A minibinder against a DUF3231 family protein

An aspartate in a long loop of the target offers both its backbone and its carboxylate to the start of a binder helix. Beside that loop lies a helical surface rich in aromatic and other nonpolar side chains. The target is a DUF3231 family protein from Bacillaceae, possibly a single domain of it, and the binder is a 93-residue minibinder. Every structure and binding outcome here comes from prediction, and none has been measured in an experiment.

Target sequence: MEAHHIRLTSSELGGLWANYIADSMFVCVYKYYLAKVEDEEIKQILEHALDLSQQHVQVVTKIFKEEKHAIPLGFTENDVNVDAPRLFSDEFFLIYTKHMTKGALVTYGAILPHTFRNDIR

Starting binder: SFSNEDFVEFLEGLLRLEESKLGNNSAILKLGLYFVREIDLDKNPELRKLVEKLIKKLQKSPSPEAQAYGAKFLYAVKPDDPEARKAIEKLLQ

Backbone model:
């Protein structure tokens, strides 16, 4: 399949920008959770969620580069204090992670296939 | 979905952070905005009280980032309040 770069609409760019901001935030939040989590099974789930969010940031970064748009600043290591006291139970970390990961996959699934499709669309 | 007890745990966690260090946790504060928008505060006065405490704590912080989140939380809970609108408009400048 030969890919032609389809110009993104303002709505699609806005959606990708929002997803980038959200996933960069989730990277920070998951790093904090991983510094606190004690349950090994929950830790493994959080590690997977972190990896997914990092992959999403990379994918959206690639899209913005291909569209020749500025990369959003997003959330960075300066936006999280992993040494902050434990705020939540391990079960809370798990419940939140499952809900957020599911929502992000649905949103990216709706956007990414449309954005990366060849003009064969 | 999240229970009221989950929301209480989250908000009380944020309230335990030191006022001077709220700005160092902007990613967790952003997460808080997501949760507050999901809460029906008219039906949950205990949660409203916690959110109002958090707003005051953010407003008193020496961190400009934390103060900005105070405005964002205020707007999220009182979008029609002129003070909330003015605070958000100031951030958009």
């Amino acid at each position: 399949m030969e890919a032609h770069h389809i110009r993104l609409t303002s709505s699609e760019l806005g959606g990708l920008w929002a997803n980038y901001i959200a996933d960069s935030m989730f990277v920070c939040v998951y790093k904090y959770y991983l510094a606190k989590v004690e349950d090994e099974e929950i830790k493994q789930i959080l590690e997977h969620a972190l990896d997914l969010s990092q992959q999403h940031v990379q994918v959206v970064t690639k899209i913005f580069k291909e569209e020749k748009h500025a990369i959003p600043l997003g959330f960075t290591e300066n936006d999280v204090n992993v040494d902050a006291p434990r705020l939540f139970s391990d079960e809370f970390f798990l419940i939140y992670t499952k809900h957020m990961t599911k929502g992000a996959l649905v949103t990216y699934g709706a956007i990414l296939p449309h954005t990366f499709r060849n003009d064969i669309r | 979905s999240f229970s009221n007890e989950d929301f209480v745990e989250f908000l009380e966690g944020l309230l335990r952070l030191e006022e001077s260090k709220l700005g160092n946790n902007s990613a967790i504060l952003k997460l808080g905005l997501y949760f507050v928008r999901e809460i029906d505060l008219d039906k949950n006065p205990e949660l409203r009280k916690l959110v109002e405490k958090l707003i005051k704590k953010l407003q008193k912080s020496p961190s400009p980032e934390a103060q900005a989140y105070g405005a964002k939380f205020l707007y999220a809970v009182k979008p029609d309040d002129p003070e909330a609108r003015k605070a958000i408009e100031k951030l958009l400048q």

The aspartate is the target's D79, held by binder residues S26 and A27. The binder's first helix runs along target loop residues P85 to S89, while its second lies against M25, C28, V29, Y32 and Y96 in the target's helices. Each variant is made from the best design so far, the reference, and compared with it.

The first variant, R16K, changes an arginine in the binder's first helix that only grazes the target's R86. Computed binding is essentially unchanged, so the reference stays. The lysine brushes target L87 instead, and binder Y34 slips off target M100. One long, positive side chain seems to serve as well as the other.

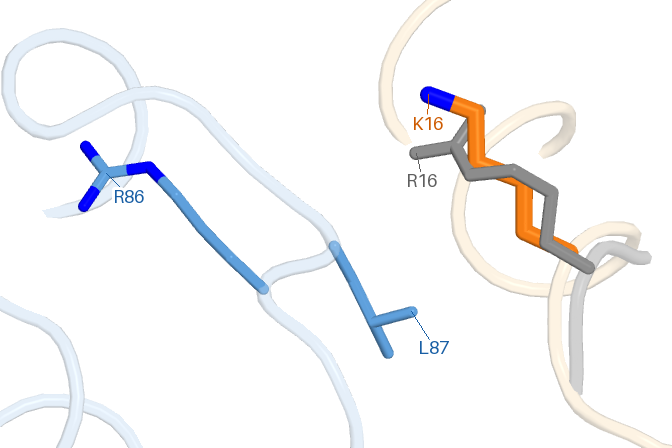
R16K near target R86 and L87, with the old side chain in gray, the new one in orange and target residues in blue. These views use one predicted model apiece and draw its polar contacts as dashes; the text counts only contacts that most of the models share.

A27N alters the alanine that sits against the target's C28, F75 and D79 and shares a backbone hydrogen bond with D79. It is computed to be strongly unfavorable, and no reliable binding mode emerges. The space probably suits a methyl group and cannot take a larger, polar amide.

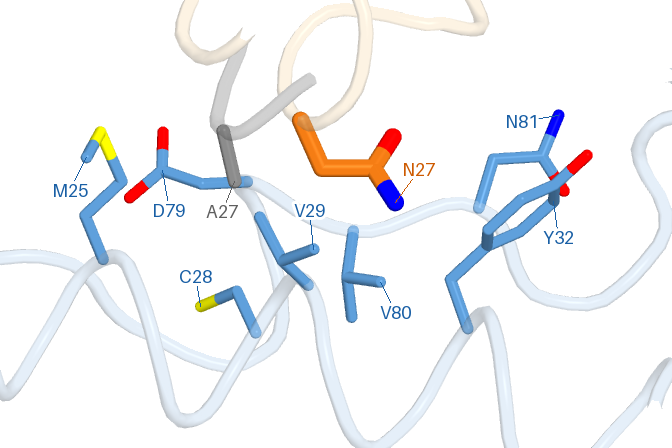
A27N among target M25, C28, V29, Y32 and D79.

F2W and G13D come together. Binder F2 rests on the target's F92, I95 and Y96, while G13 is just within reach of target L87. The pair is a far poorer predicted binder, with no dependable placement. A bulkier ring could crowd its patch, or a new charge could sit badly beside leucine, but the two effects cannot be separated.

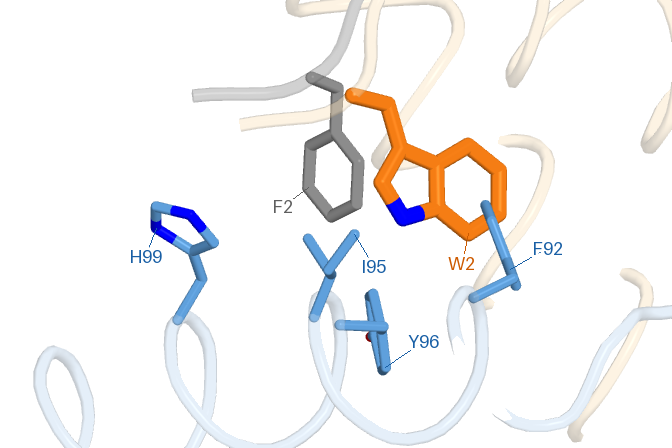
F2W, laid onto the earlier design's pose, with target F92, I95, Y96 and H99.

N25S shortens the asparagine just before the binder's second helix, which hydrogen bonds to the backbone of target N81. Computed binding goes down, and the model no longer places the binder with confidence. Serine may be too short to make the same bond.

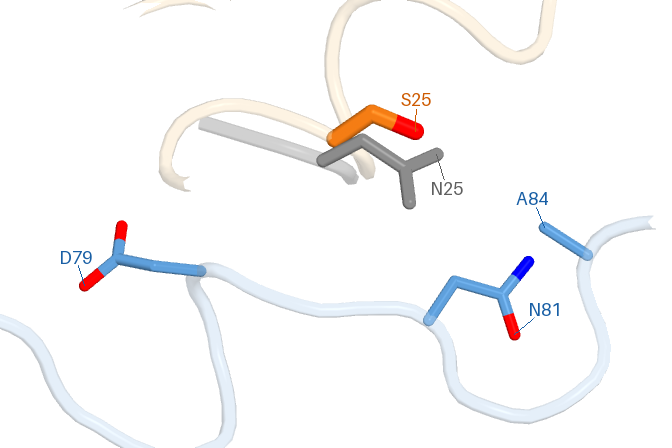
N25S beside target D79, N81 and A84.

A27L puts leucine in place of the alanine against target C28 and F75. This is predicted to impair binding severely, leaving the complex ill defined. Since a nonpolar side chain fares as badly as asparagine, size is the likelier problem.

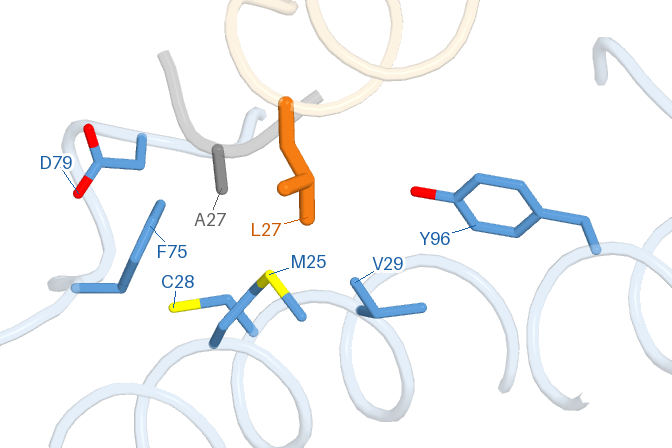
A27L among target M25, C28, V29, F75 and D79.

F2I with Y34H replaces two binder aromatics, one lying on target F92, I95 and Y96 and the other on target M100. The variant is a poorer predicted binder, and its position on the target is uncertain. Both mutations reduce nonpolar surface, and either could be responsible.

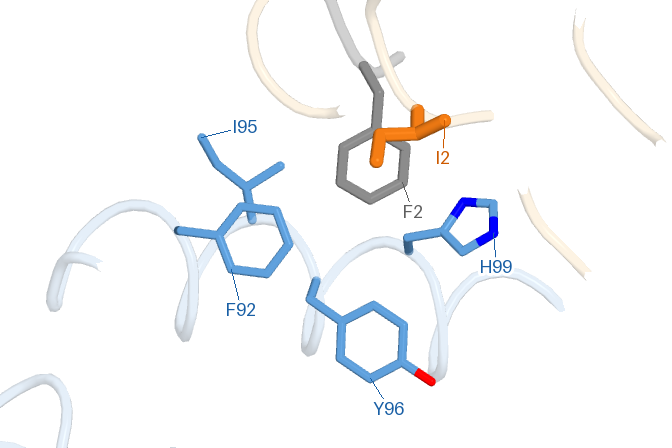
F2I with target F92, I95, Y96 and H99.

The next variant combines F10L with R16K. Binder F10 packs against target F88, and R16 lightly touches target R86. Computed binding goes up, and this becomes the reference. L10 reaches both F88 and F92 of the target, while K16 skims R86 and L87. Binder E9 gains contact with target F92 and binder I28 with target F88, although the binder's D6 and F35 ease off target F92 and its F2 leaves target Y96. Because R16K alone was neutral, F10L is the likelier cause, perhaps because leucine fits more easily between the target's rings.

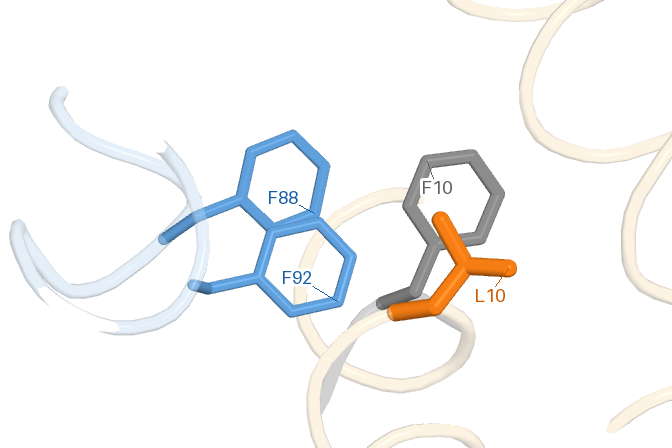
F10L against target F88 and F92.

D6E and Y34R are tried together. Binder D6 now only brushes target F92 and I95, while Y34 lies on target H99 and M100 and hydrogen bonds to the histidine. The combination is computed to be unfavorable. E6 settles against target I95 and R34 keeps M100, but the H99 interactions disappear, as does binder I28's contact with target F88. Losing the histidine may matter, though neither mutation is tested alone.

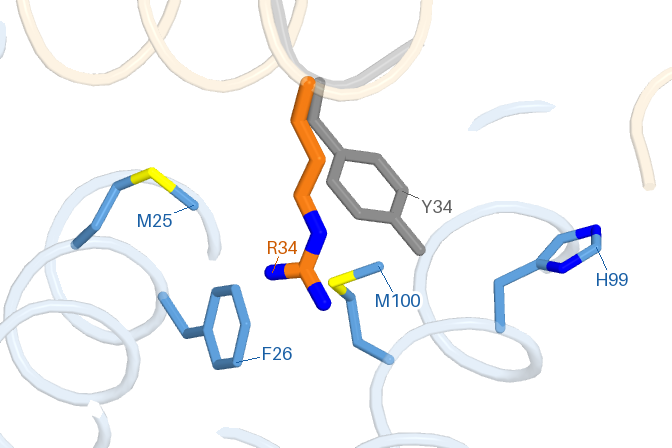
Y34R near target M25, F26, H99 and M100.

K16D reverses the charge of the lysine that skims target R86 and L87. Computed binding falls sharply, and no convincing complex forms. Attraction to R86 might have been expected, so such light contacts do not explain the result. Aspartate is a poor helix former and may also repel the binder's own nearby glutamates.

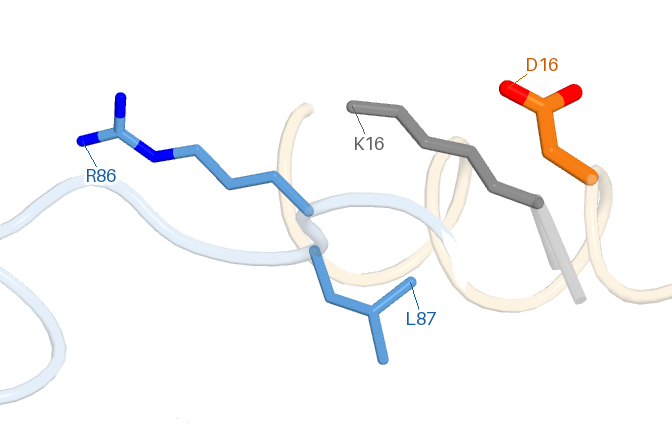
K16D near target R86 and L87.

K16S gives the same lysine position, at the edge of target R86 and L87, a small neutral side chain. It is predicted to impair binding, though less than aspartate. Serine barely reaches target L87, and binder F2 and D6 regain target Y96 and F92 respectively. The series suggests a preference for a long, positive, helix-friendly residue.

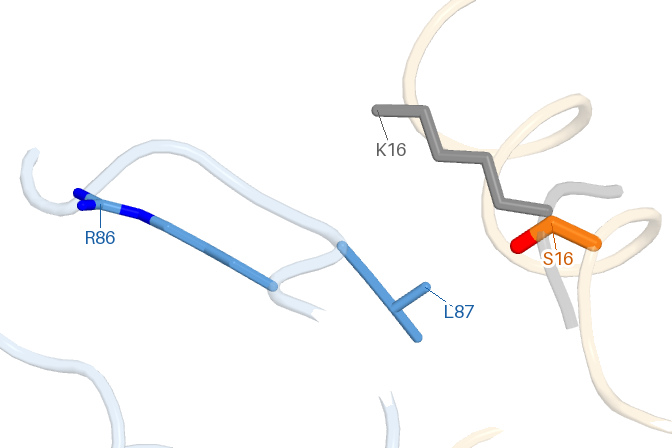
K16S beside target R86 and L87.

E9S is paired with L17M. Binder E9 lies along target F88 and F92 and hydrogen bonds to both the backbone and side chain of target S89, while L17 packs against target L87. The result is a much poorer predicted binder that cannot be placed reliably. Serine would probably lose the glutamate's reach, but methionine may share the blame.

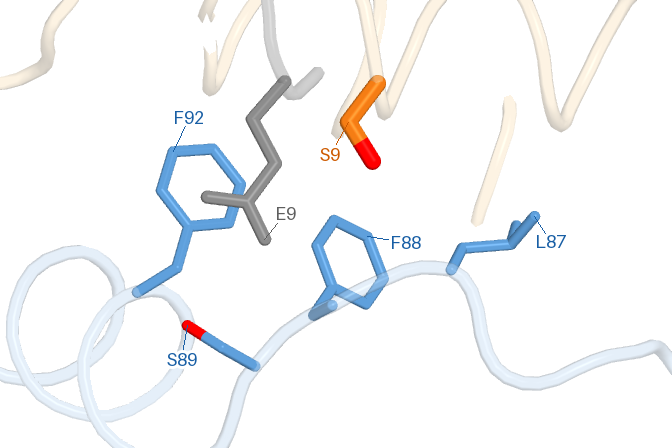
E9S with target L87, F88, S89 and F92.

I28L and Y69W change a binder isoleucine nestled against target Y32, L87 and F88 and a fourth-helix tyrosine that grazes target F75. Computed binding stays about level, and neither is kept. L28 retains only Y32, and W69 finds no lasting contact. Binder F2 regains target Y96, while binder N24 loses a backbone bond to target V80. These shifts may offset one another.

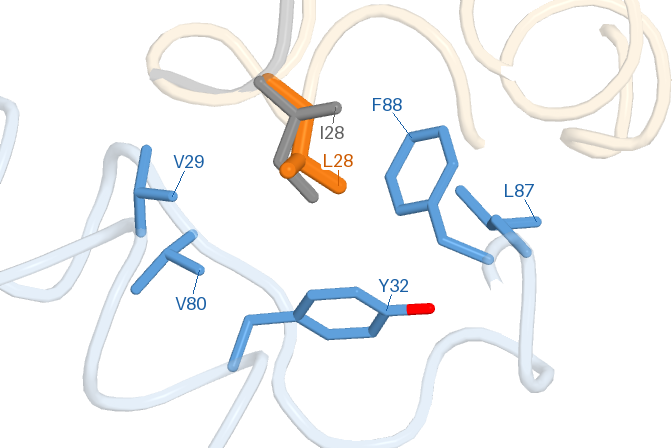
I28L among target V29, Y32, V80, L87 and F88.

L31Q makes a polar residue of the second-helix leucine that packs against target V29 and Y96. It is predicted to improve binding and becomes the reference. Glutamine keeps both contacts and adds a hydrogen bond to target Y33, so the likely gain is a polar partner for that tyrosine at little cost in packing. Binder K16 also engages target P85 and the R86 backbone, and binder D6 meets target I95. The binder gives up the N24 backbone bond to target N81, along with I28's contact with target F88 and Y34's with target M100.

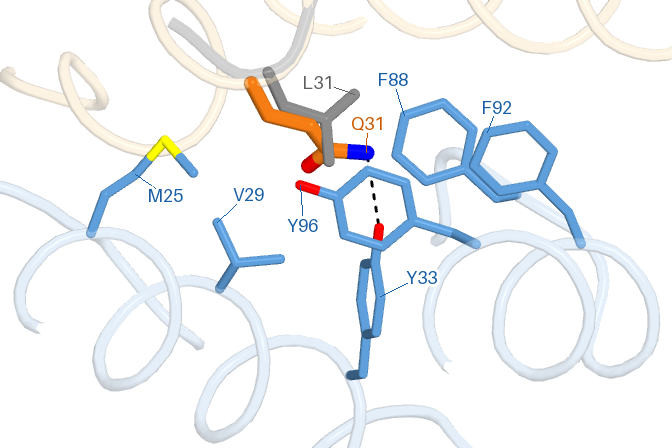
L31Q among target V29, Y33, F92 and Y96.

N25P replaces the asparagine that now both packs against target N81 and bonds to its backbone. The mutation is computed to be highly unfavorable. Proline merely brushes target D79, binder K16 and S20 leave target P85, and binder N24 loses its hydrogen bond to D79. Proline cannot donate a hydrogen bond, and its ring may distort the turn.

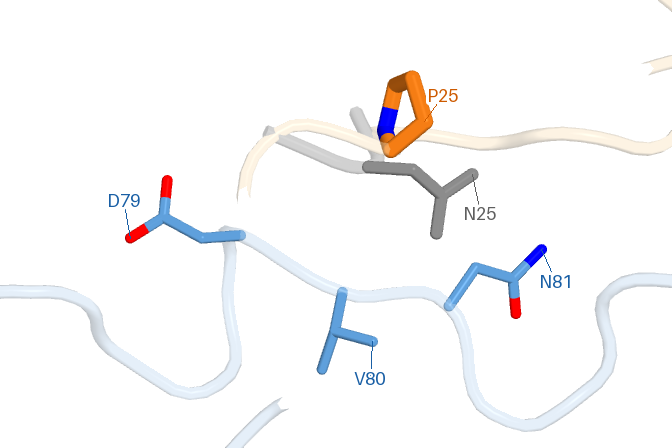
N25P beside target D79, V80 and N81.

N25T puts threonine at the same contact with target N81. Computed binding drops steeply, with no trustworthy arrangement of the complex. Taken with serine and proline, this suggests that the turn needs the length and geometry of asparagine's amide, for which a hydroxyl is no substitute.

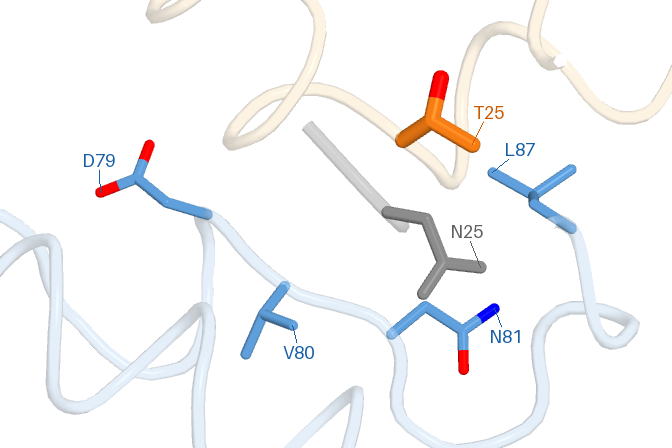
N25T with target D79, V80, N81 and L87.

A27R brings a long, positive side chain to the alanine that contacts target C28, F75 and the D79 backbone. It is a far poorer predicted binder, again without a settled position. Even with an aspartate nearby, arginine apparently has no room, in keeping with asparagine and leucine.

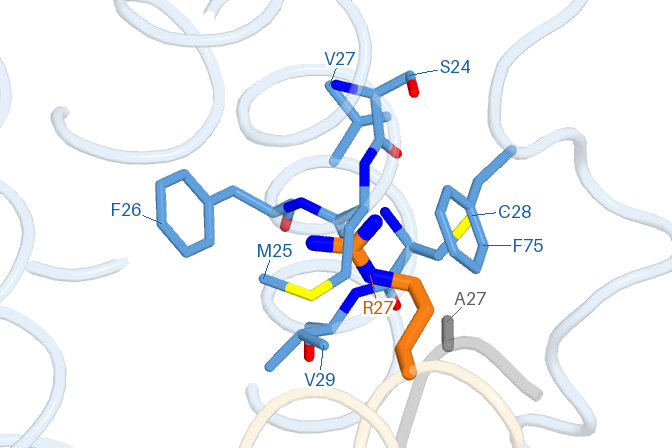
A27R, laid onto the earlier design's pose, among target M25, C28, V29 and F75.

F35L trims the second-helix phenylalanine that rests on target Y96. This is computed to be favorable, and the variant becomes the reference. Leucine keeps the Y96 contact, and binder F2 gains packing against target F92. The smaller side chain may let its neighbors settle more closely onto the target's aromatic patch.

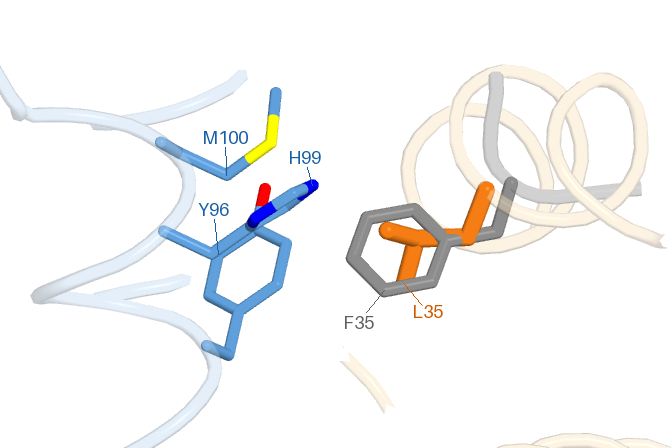
F35L near target Y96, H99 and M100.

Y34F removes the hydroxyl from the binder tyrosine, which now lies against target M25. Computed binding hardly moves, and the reference keeps its tyrosine. Phenylalanine holds M25 and also reaches target A22, suggesting that the hydroxyl contributes little in this arrangement.

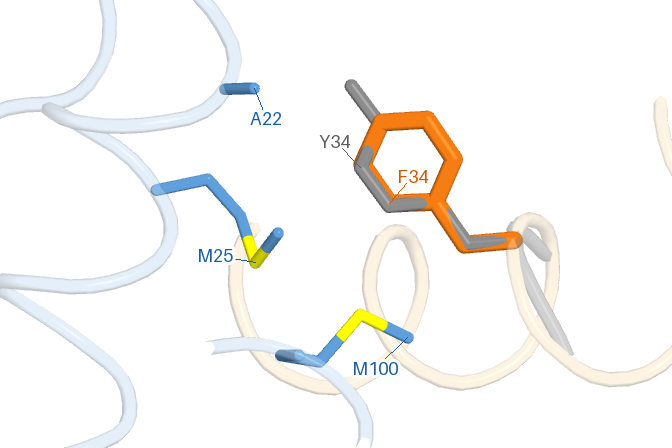
Y34F with target A22, M25 and M100.

The best design overall carries F10L, R16K, L31Q and F35L. It is a far better predicted binder than the starting design, and its interface is modelled with confidence.

Final binder: SFSNEDFVELLEGLLKLEESKLGNNSAILKQGLYLVREIDLDKNPELRKLVEKLIKKLQKSPSPEAQAYGAKFLYAVKPDDPEARKAIEKLLQ

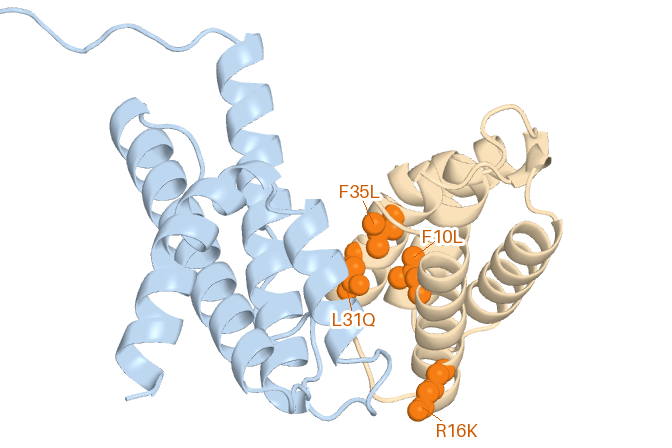
The whole final complex, with the target in pale blue, the binder in pale orange and the side chains that differ from the start as orange spheres.

The predictions favor a close fit to the target loop around D79 and N81. Binder N25 supplies an amide for the N81 backbone, S26 and A27 make backbone bonds to D79, and A27 fits against target C28 and F75. Larger side chains at binder position 27 are best avoided, as are serine, threonine and proline at 25.

On the target's aromatic surface, the predictions favor leucine over phenylalanine at binder position 35, against Y96, and probably at 10, against F88 and F92. Position 31 does better with glutamine, which packs while hydrogen bonding to target Y33. Position 34 accepts tyrosine or phenylalanine, and 16 prefers lysine or arginine to serine and especially to aspartate. Binder F2 on the aromatic patch, E9 at target S89, and L17 and I28 on target L87 also carry the modelled interface, but they were changed only in pairs, so their individual needs are less certain.